The target is a carboxypeptidase regulatory-like domain-containing protein from Phaeodactylibacter sp.: MKKIILFLIVFLATWAATGQQASLSGTILRPDGTALVGITVKLLDAQGQLVGATGVGGGGSYQFANLPAGQEYTVVPELQGQPLLDVSTLDMVLGARHILGLQLLDSPLKVLAADANLSNSLTTFDLVLIRQLILGMAGEFPVDWRFVRTTTQFQNPENPWMGVTGDSPSVLLEGDVSGFNFFALKIGDLSW

The starting design is a 64-residue minibinder: NDEENKKLAEMIIDTAVDIYKKEGDEELAKKIFKRMVKESKEYINDPEEAKKEFERRLEEAKAQ

Backbone model:
């Protein structure tokens, strides 16, 4: 009697774990903690197929509910517009000082924001591209906004493309996941 | 090609002059211009002419 009941409980628990649904949620905020309007958060399955999309609420939060558990999902935040927000010739000066070693940017996130063509390097060409952004030359830049997992750890803050861990936008959803958070970086804004 | 190289040289000069205009830092503008030319050497037709034009533009900006 007790052995049969224990076997059934173990079997039901295993079956429930493979058939359960779960939620995936987090926030998307600028590094200073401010929220943005107009972010769309896309959700991809393990095959790269779009399986959901949602907006971002007040305070920068997003949620996907009732997802099949036991699958990998990739979270893809997107924002179109505001290409000039907080970008000016001050940012070109700050970038120039960093490149010359005169005064380094104080965050690896600023170094990533300065990489205007997503080349995984920061060179003087990025200053030219930032100037083009200021002039409103859309279509010359891959994106206006870059999104970085808040769990990202930089082993080399001056070269944030090397030795990076915790940066994956993907998660194996075995149960509810909260706090799957991103920083939103305005490309060309180095003065925050 | 030569036309693209001329455009790049103009963009480099414009960028360095705009860096000067933001804070009036002549030494920063000269240093970043020199670095831009060095990093773009294969794509600049005439680095000496670019330097002369930058210096001319820098003096114009200083006189304002």
């Amino acid at each position: 009697m007790k052995k049969i009941i224990l076997f059934l409980i173990v079997f039901l628990a295993t079956w429930a774990a493979t058939g359960q649904q779960a939620s995936l949620s987090g926030t998307i905020l600028r590094p200073d903690g401010t929220a943005l309007v107009g972010i769309t958060v896309k959700l991809l399955d393990a095959q790269g197929q779009l399986v959901g999309a949602t907006g971002v609420g007040g305070g920068g939060s997003y949620q996907f509910a009732n997802l099949p558990a036991g699958q990998e999902y990739t979270v893809v935040p997107e924002l179109q517009g505001q290409p000039l927000l907080d970008v000016s010739t001050l940012d070109m000066v700050l970038g120039a000082r960093h490149i010359l070693g005169l005064q380094l940017l104080d965050s690896p996130l600023k170094v990533l924001a300065a990489d205007a063509n997503l080349s995984n390097s920061l060179t003087t060409f990025d200053l030219v591209l930032i100037r083009q952004l200021i002039l409103g030359m859309a279509g010359e830049f891959p994106v206006d906004w870059r999104f970085v997992r808040t769990t990202t750890q930089f082993q080399n803050p001056e070269n944030p493309w090397m030795g990076v861990t915790g940066d994956s936008p993907s998660v194996l959803l075995e149960g509810d996941v909260s706090g799957f958070n991103f920083f939103a970086l305005k490309i060309g804004d180095l003065s925050w | 090609n030569d036309e693209e190289n001329k455009k790049l040289a103009e963009m480099i000069i414009d960028t360095a002059v705009d860096i000067y205009k933001k804070e009036g830092d002549e030494e920063l503008a000269k240093k970043i211009f020199k670095r831009m030319v060095k990093e773009s050497k294969e794509y600049i037709n005439d680095p000496e002419e670019a330097k002369k034009e930058f210096e001319r533009r820098l003096e114009e900006a200083k006189a304002q």

The site is mostly helical, spanning target residues T89 to L102 and T123 to Q132. It offers hydrophobic side chains such as M92, V93, L100 and L127, with the positively charged R97 and R131 alongside, and the binder lays two helices against it. Every structure and outcome here is a computed prediction, with no lab measurement behind it.

## Variant 1: D14S and K22L

On the binder's first helix, D14 forms a salt bridge with target R131, and K22 rests against target T89, L90 and V93. Is the binder predicted to attach better with D14S and K22L?

No, it attaches far less well. S14 only grazes R131, and L22 keeps T89 and V93 but loses L90. Binder I19 also parts from target M92. The missing salt bridge is a plausible cause, though either edit could be responsible.

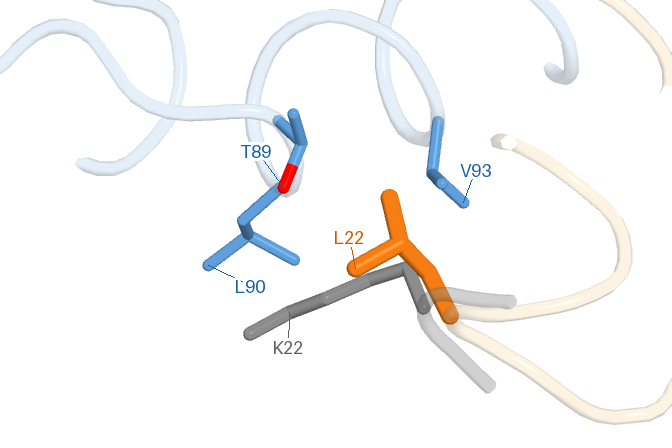
K22L beside target T89, L90 and V93, with the old side chain in gray, the new one in orange and target residues in blue. Only one of the repeated predictions is pictured each time, with dashes for its possible hydrogen bonds; the text counts only contacts that most of the models share.

## Variant 2: L28K

Binder L28, on the second helix, lies against target A96 and R97. Does L28K hold the target more firmly than the current lead, still the starting design?

No, the predicted hold is far weaker, and no reliable bound structure emerges. Lysine would put a positive charge near R97 where there was a hydrophobic contact, which may explain the drop.

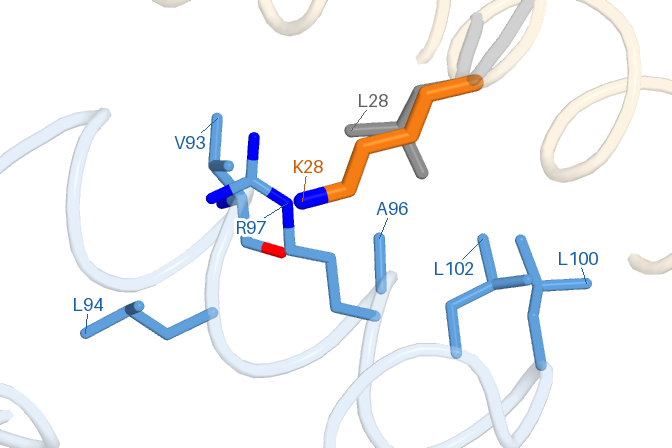
L28K laid onto the earlier design's pose, near target A96, R97 and L100.

## Variant 3: D14R and E39K

Binder D14 pairs with target R131, while E39, on the second helix, hydrogen bonds to both the side chain and backbone of target T124. Is the D14R and E39K variant expected to be worse at binding?

Yes, far worse, and its position on the target is uncertain. R14 would face a like charge, and K39 cannot accept hydrogen bonds as glutamate does. Either could hurt.

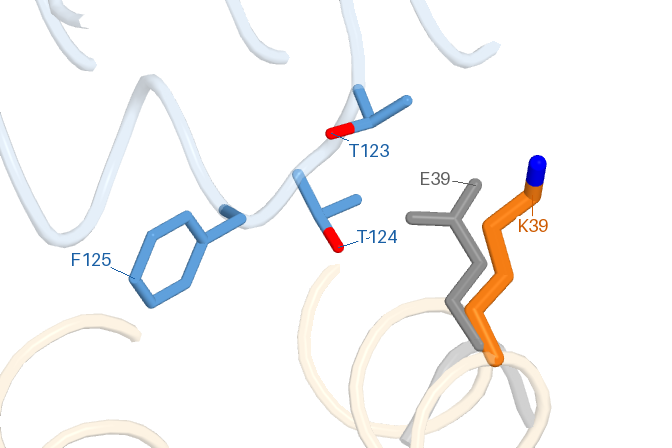
E39K laid onto the earlier design's pose, beside target T123, T124 and F125.

## Variant 4: T15V and E39I

Binder T15 sits against target L127, V128 and R131, and E39 bonds to target T124. Do T15V and E39I improve the modelled attachment?

No, it becomes much poorer, with no dependable placement of the binder. Both edits replace polar groups with hydrocarbon. Isoleucine cannot supply the bonds to T124, but the valine's share of the loss is unknown.

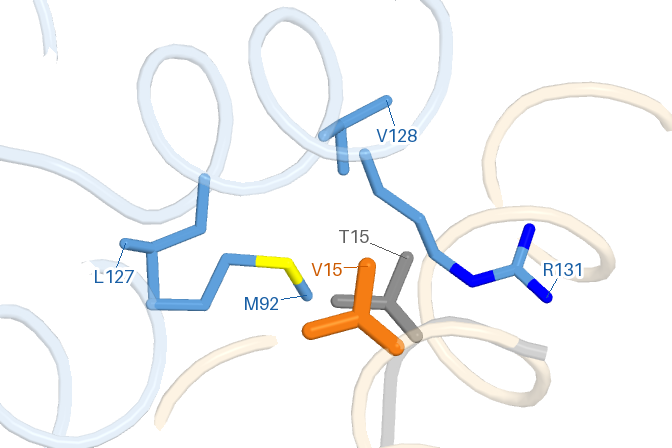
T15V near target M92, L127, V128 and R131.

## Variant 5: L28V and R35I

Binder L28 touches target A96 and R97. R35, on the same helix, hydrogen bonds to the backbone of target I99 and leans on L100 and T124. Would L28V and R35I give a firmer predicted grip?

No, a far looser one, and the way the two proteins meet is unresolved. Both replacements are shorter and branch near the backbone, which helices tend to disfavor, so lost reach or a less stable helix could contribute.

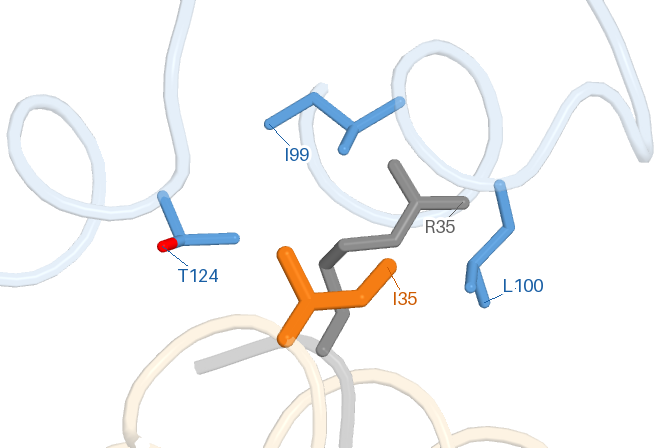
R35I beside target I99, L100 and T124.

## Variant 6: E39Y

Here the only edit is to binder E39, the hydrogen-bonding partner of target T124. Is E39Y computed to bind worse than the current lead?

Yes, worse. The tyrosine settles against target T123 and F125, the bonds to T124 disappear, and binder I32 loses touch with T124 too. Contact from an aromatic ring apparently does not make up for those polar interactions.

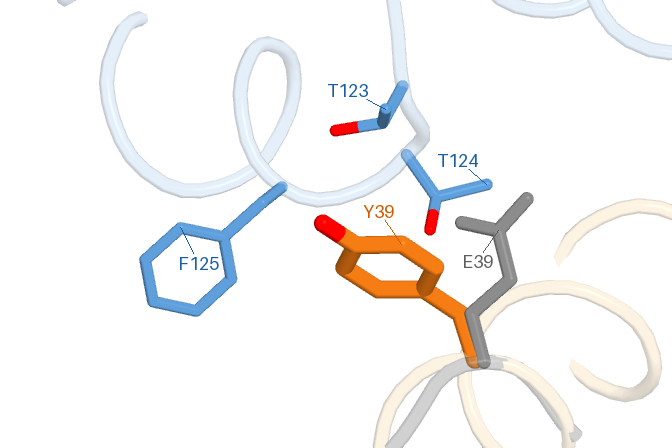
E39Y beside target T123, T124 and F125.

## Variant 7: I19L

Binder I19, on the first helix, nestles against target M92. Does I19L help the binder attach in the prediction?

No, it attaches far less well. L19 reaches both M92 and V93, but binder T15 comes away from target L127 and V128. Leucine has the same atoms as isoleucine with a different branch point, so shape seems to matter here, perhaps by setting how the helix sits.

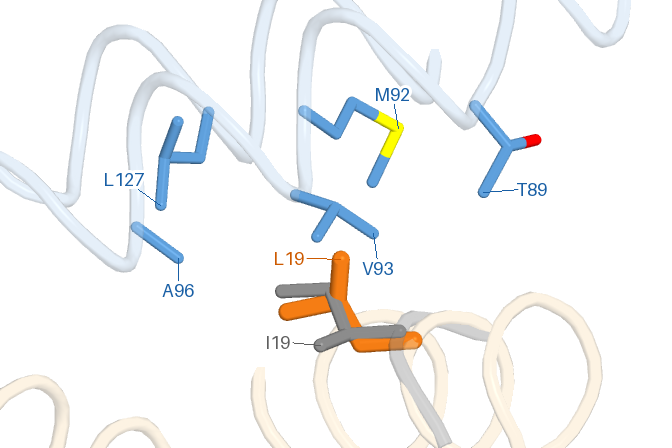
I19L among target T89, M92, V93, A96 and L127.

## Variant 8: E39K

E39K now appears alone, again replacing the binder glutamate that bonds to target T124. Is the target predicted to be held more firmly?

No, much less firmly. Like the tyrosine, K39 lies against target T123 and F125 without bonding to T124, and binder I32 again loses that residue. This edit is enough for a large drop without D14R, and the results at position 39 all suggest that the carboxylate matters.

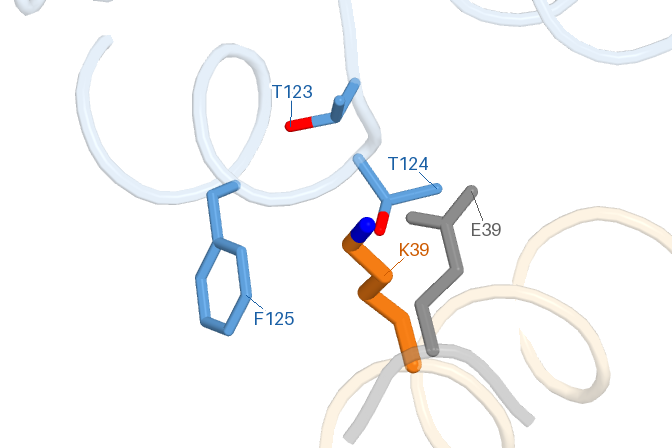
E39K next to target T123, T124 and F125.

## Variant 9: K22E

Binder K22 touches target T89, L90 and V93 without a hydrogen bond. Is K22E worse in predicted binding?

No, it's better. E22 keeps those neighbors and adds a hydrogen bond to T89. Elsewhere, binder L8 meets target F125, while binder M11 leaves target Q132. The likely benefit is a polar partner for T89 at no cost to local packing, and a negative charge may also suit this arginine-bearing site. K22E is carried forward in the new lead.

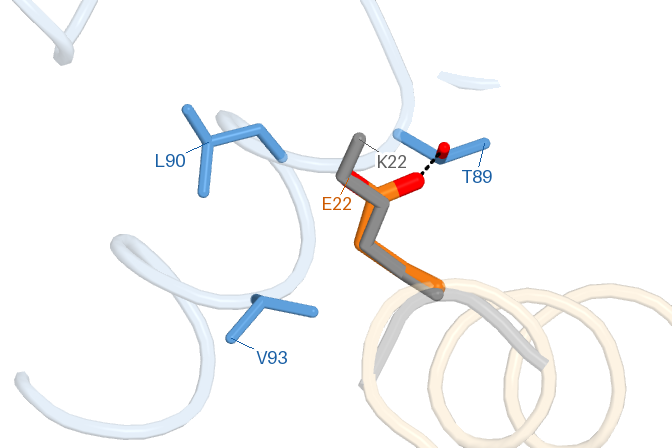
K22E beside target T89, L90 and V93.

## Variant 10: L28D and K31L

On the binder's second helix, L28 contacts target A96 and R97, and K31 contacts target L100. Should L28D and K31L make the binder attach better than the current lead?

No, predicted attachment is far weaker. D28 forms a salt bridge with R97 but gives up the leucine's packing. L31 still touches L100, while binder R35 no longer does. Position 28 may need hydrophobic bulk more than a matching charge, although K31L could share the blame.

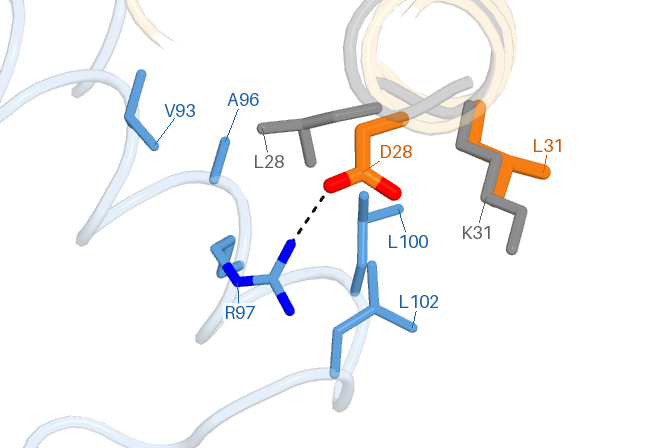
L28D and K31L near target A96, R97 and L100.

## Variant 11: R35K and N45A

Binder R35 bonds to the backbone of target I99 and touches L100 and T124, whereas N45, in a binder loop, has no lasting contact with the target. Do R35K and N45A firm up the computed hold?

No, it is about as firm as before, and neither edit is kept. K35 loses the hydrogen bond but lies along I99, L100 and T124, and A45 stays clear of the interface. A long, positively charged side chain may matter more at 35 than that particular bond.

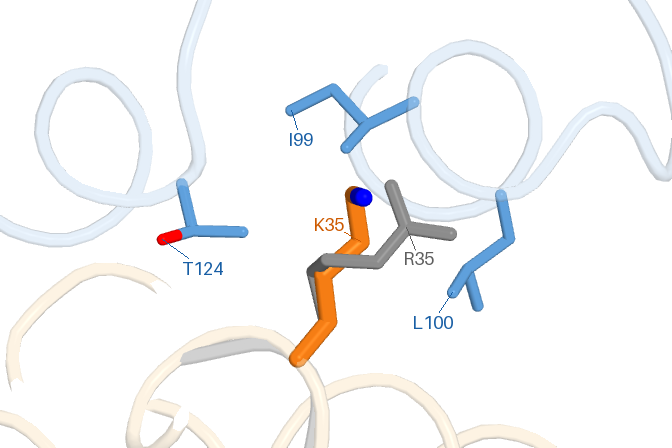
R35K beside target I99, L100 and T124.

## Variant 12: L8F and E23A

On the current lead's first helix, L8 touches target F125 and E23 forms a salt bridge with target R97. Is the L8F and E23A variant a worse binder in the model?

No, it's better. F8 stays against F125, and A23 tucks against target V93. The salt bridges from binder E23 and D25 to R97 both vanish, so neither appears essential. Aromatic packing at 8 or a small nonpolar fit at 23 could explain the gain, but their effects cannot be separated. Both edits join K22E in the current lead.

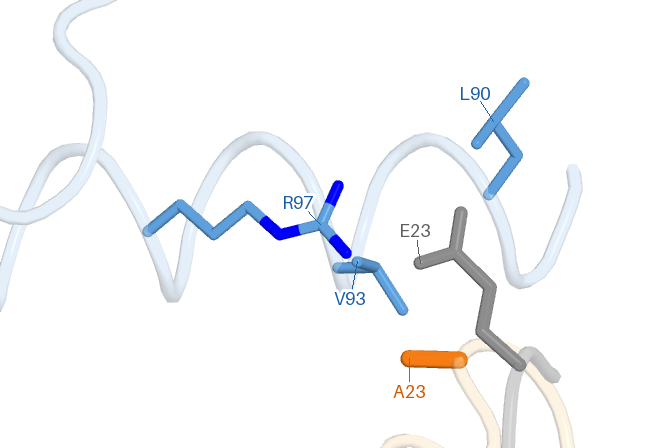
E23A near target L90, V93 and R97.

## Variant 13: I19T and R35L

Binder I19 rests on target M92, and R35 reaches the backbone of target I99 across L100 and T124. Is attachment expected to improve with I19T and R35L?

No, it falls a long way. T19 only brushes target M92, V93 and A96. L35 keeps L100 and T124 but, unlike the earlier lysine, has no charge and misses I99. Poorer filling at 19, shorter reach at 35, or both could be the cause.

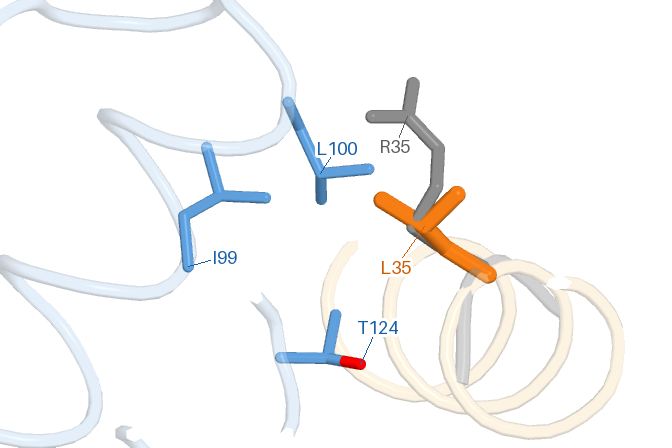
R35L beside target I99, L100 and T124.

## Variant 14: D18Y

Binder D18, a helical turn beyond D14, also forms a salt bridge with target R131. Does D18Y leave the target more firmly bound in the prediction?

No, far less firmly. Y18 lies against R131, but the salt bridge is gone. This arginine seems to be better served by an opposite charge than by an aromatic ring.

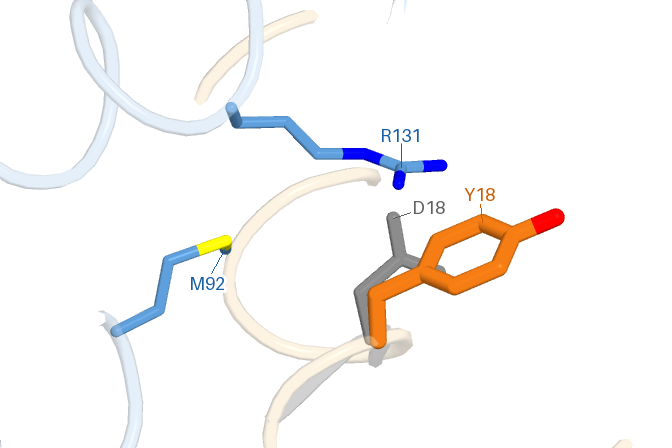
D18Y near target M92 and R131.

## Variant 15: M36W

Binder M36, on the second helix, fits against target T124 and L127. Is M36W predicted to be worse at binding than the current lead?

Yes, far worse. W36 keeps those contacts, reaches target V128 and hydrogen bonds to the side chain and backbone of T124, so the contacts alone don't explain the result. The rigid ring may be too bulky for a space that flexible methionine fits.

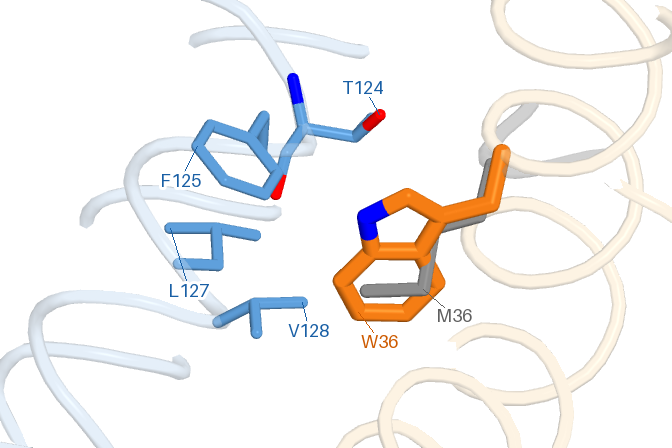
M36W among target T124, F125, L127 and V128.

## The best design

The best design overall is variant 12, carrying L8F, K22E and E23A: NDEENKKFAEMIIDTAVDIYKEAGDEELAKKIFKRMVKESKEYINDPEEAKKEFERRLEEAKAQ

It is predicted to bind far better than the starting design, and its interface is modelled with confidence.

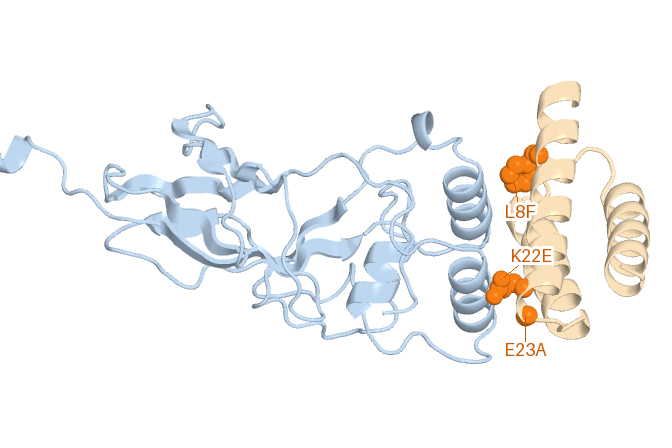
The final complex, with the target in pale blue, the binder in pale orange and side chains that differ from the start as orange spheres.

## What this target wants

The predictions favor acidic binder residues with specific polar partners: E22 at target T89, E39 at target T124, and D18 at target R131. Binder D14 also pairs with R131, though it was never edited alone. Salt bridges to target R97 appear dispensable.

Between these anchors, the predictions favor closely fitting hydrophobic side chains on the binder: isoleucine at 19 against target M92, leucine at 28 beside target R97, and methionine at 36 against target T124 and L127. Binder I32, never edited, also sits in this patch. F8 against target F125 and A23 against target V93 are favored as a pair, and position 35 seems to suit a long basic residue, arginine or lysine.

The edits to avoid, on these predictions, are those that remove the acid at 18 or 39, put lysine at 28, reshape the side chain at 19 or crowd 36 with tryptophan. Even an edit that adds contacts can weaken predicted binding.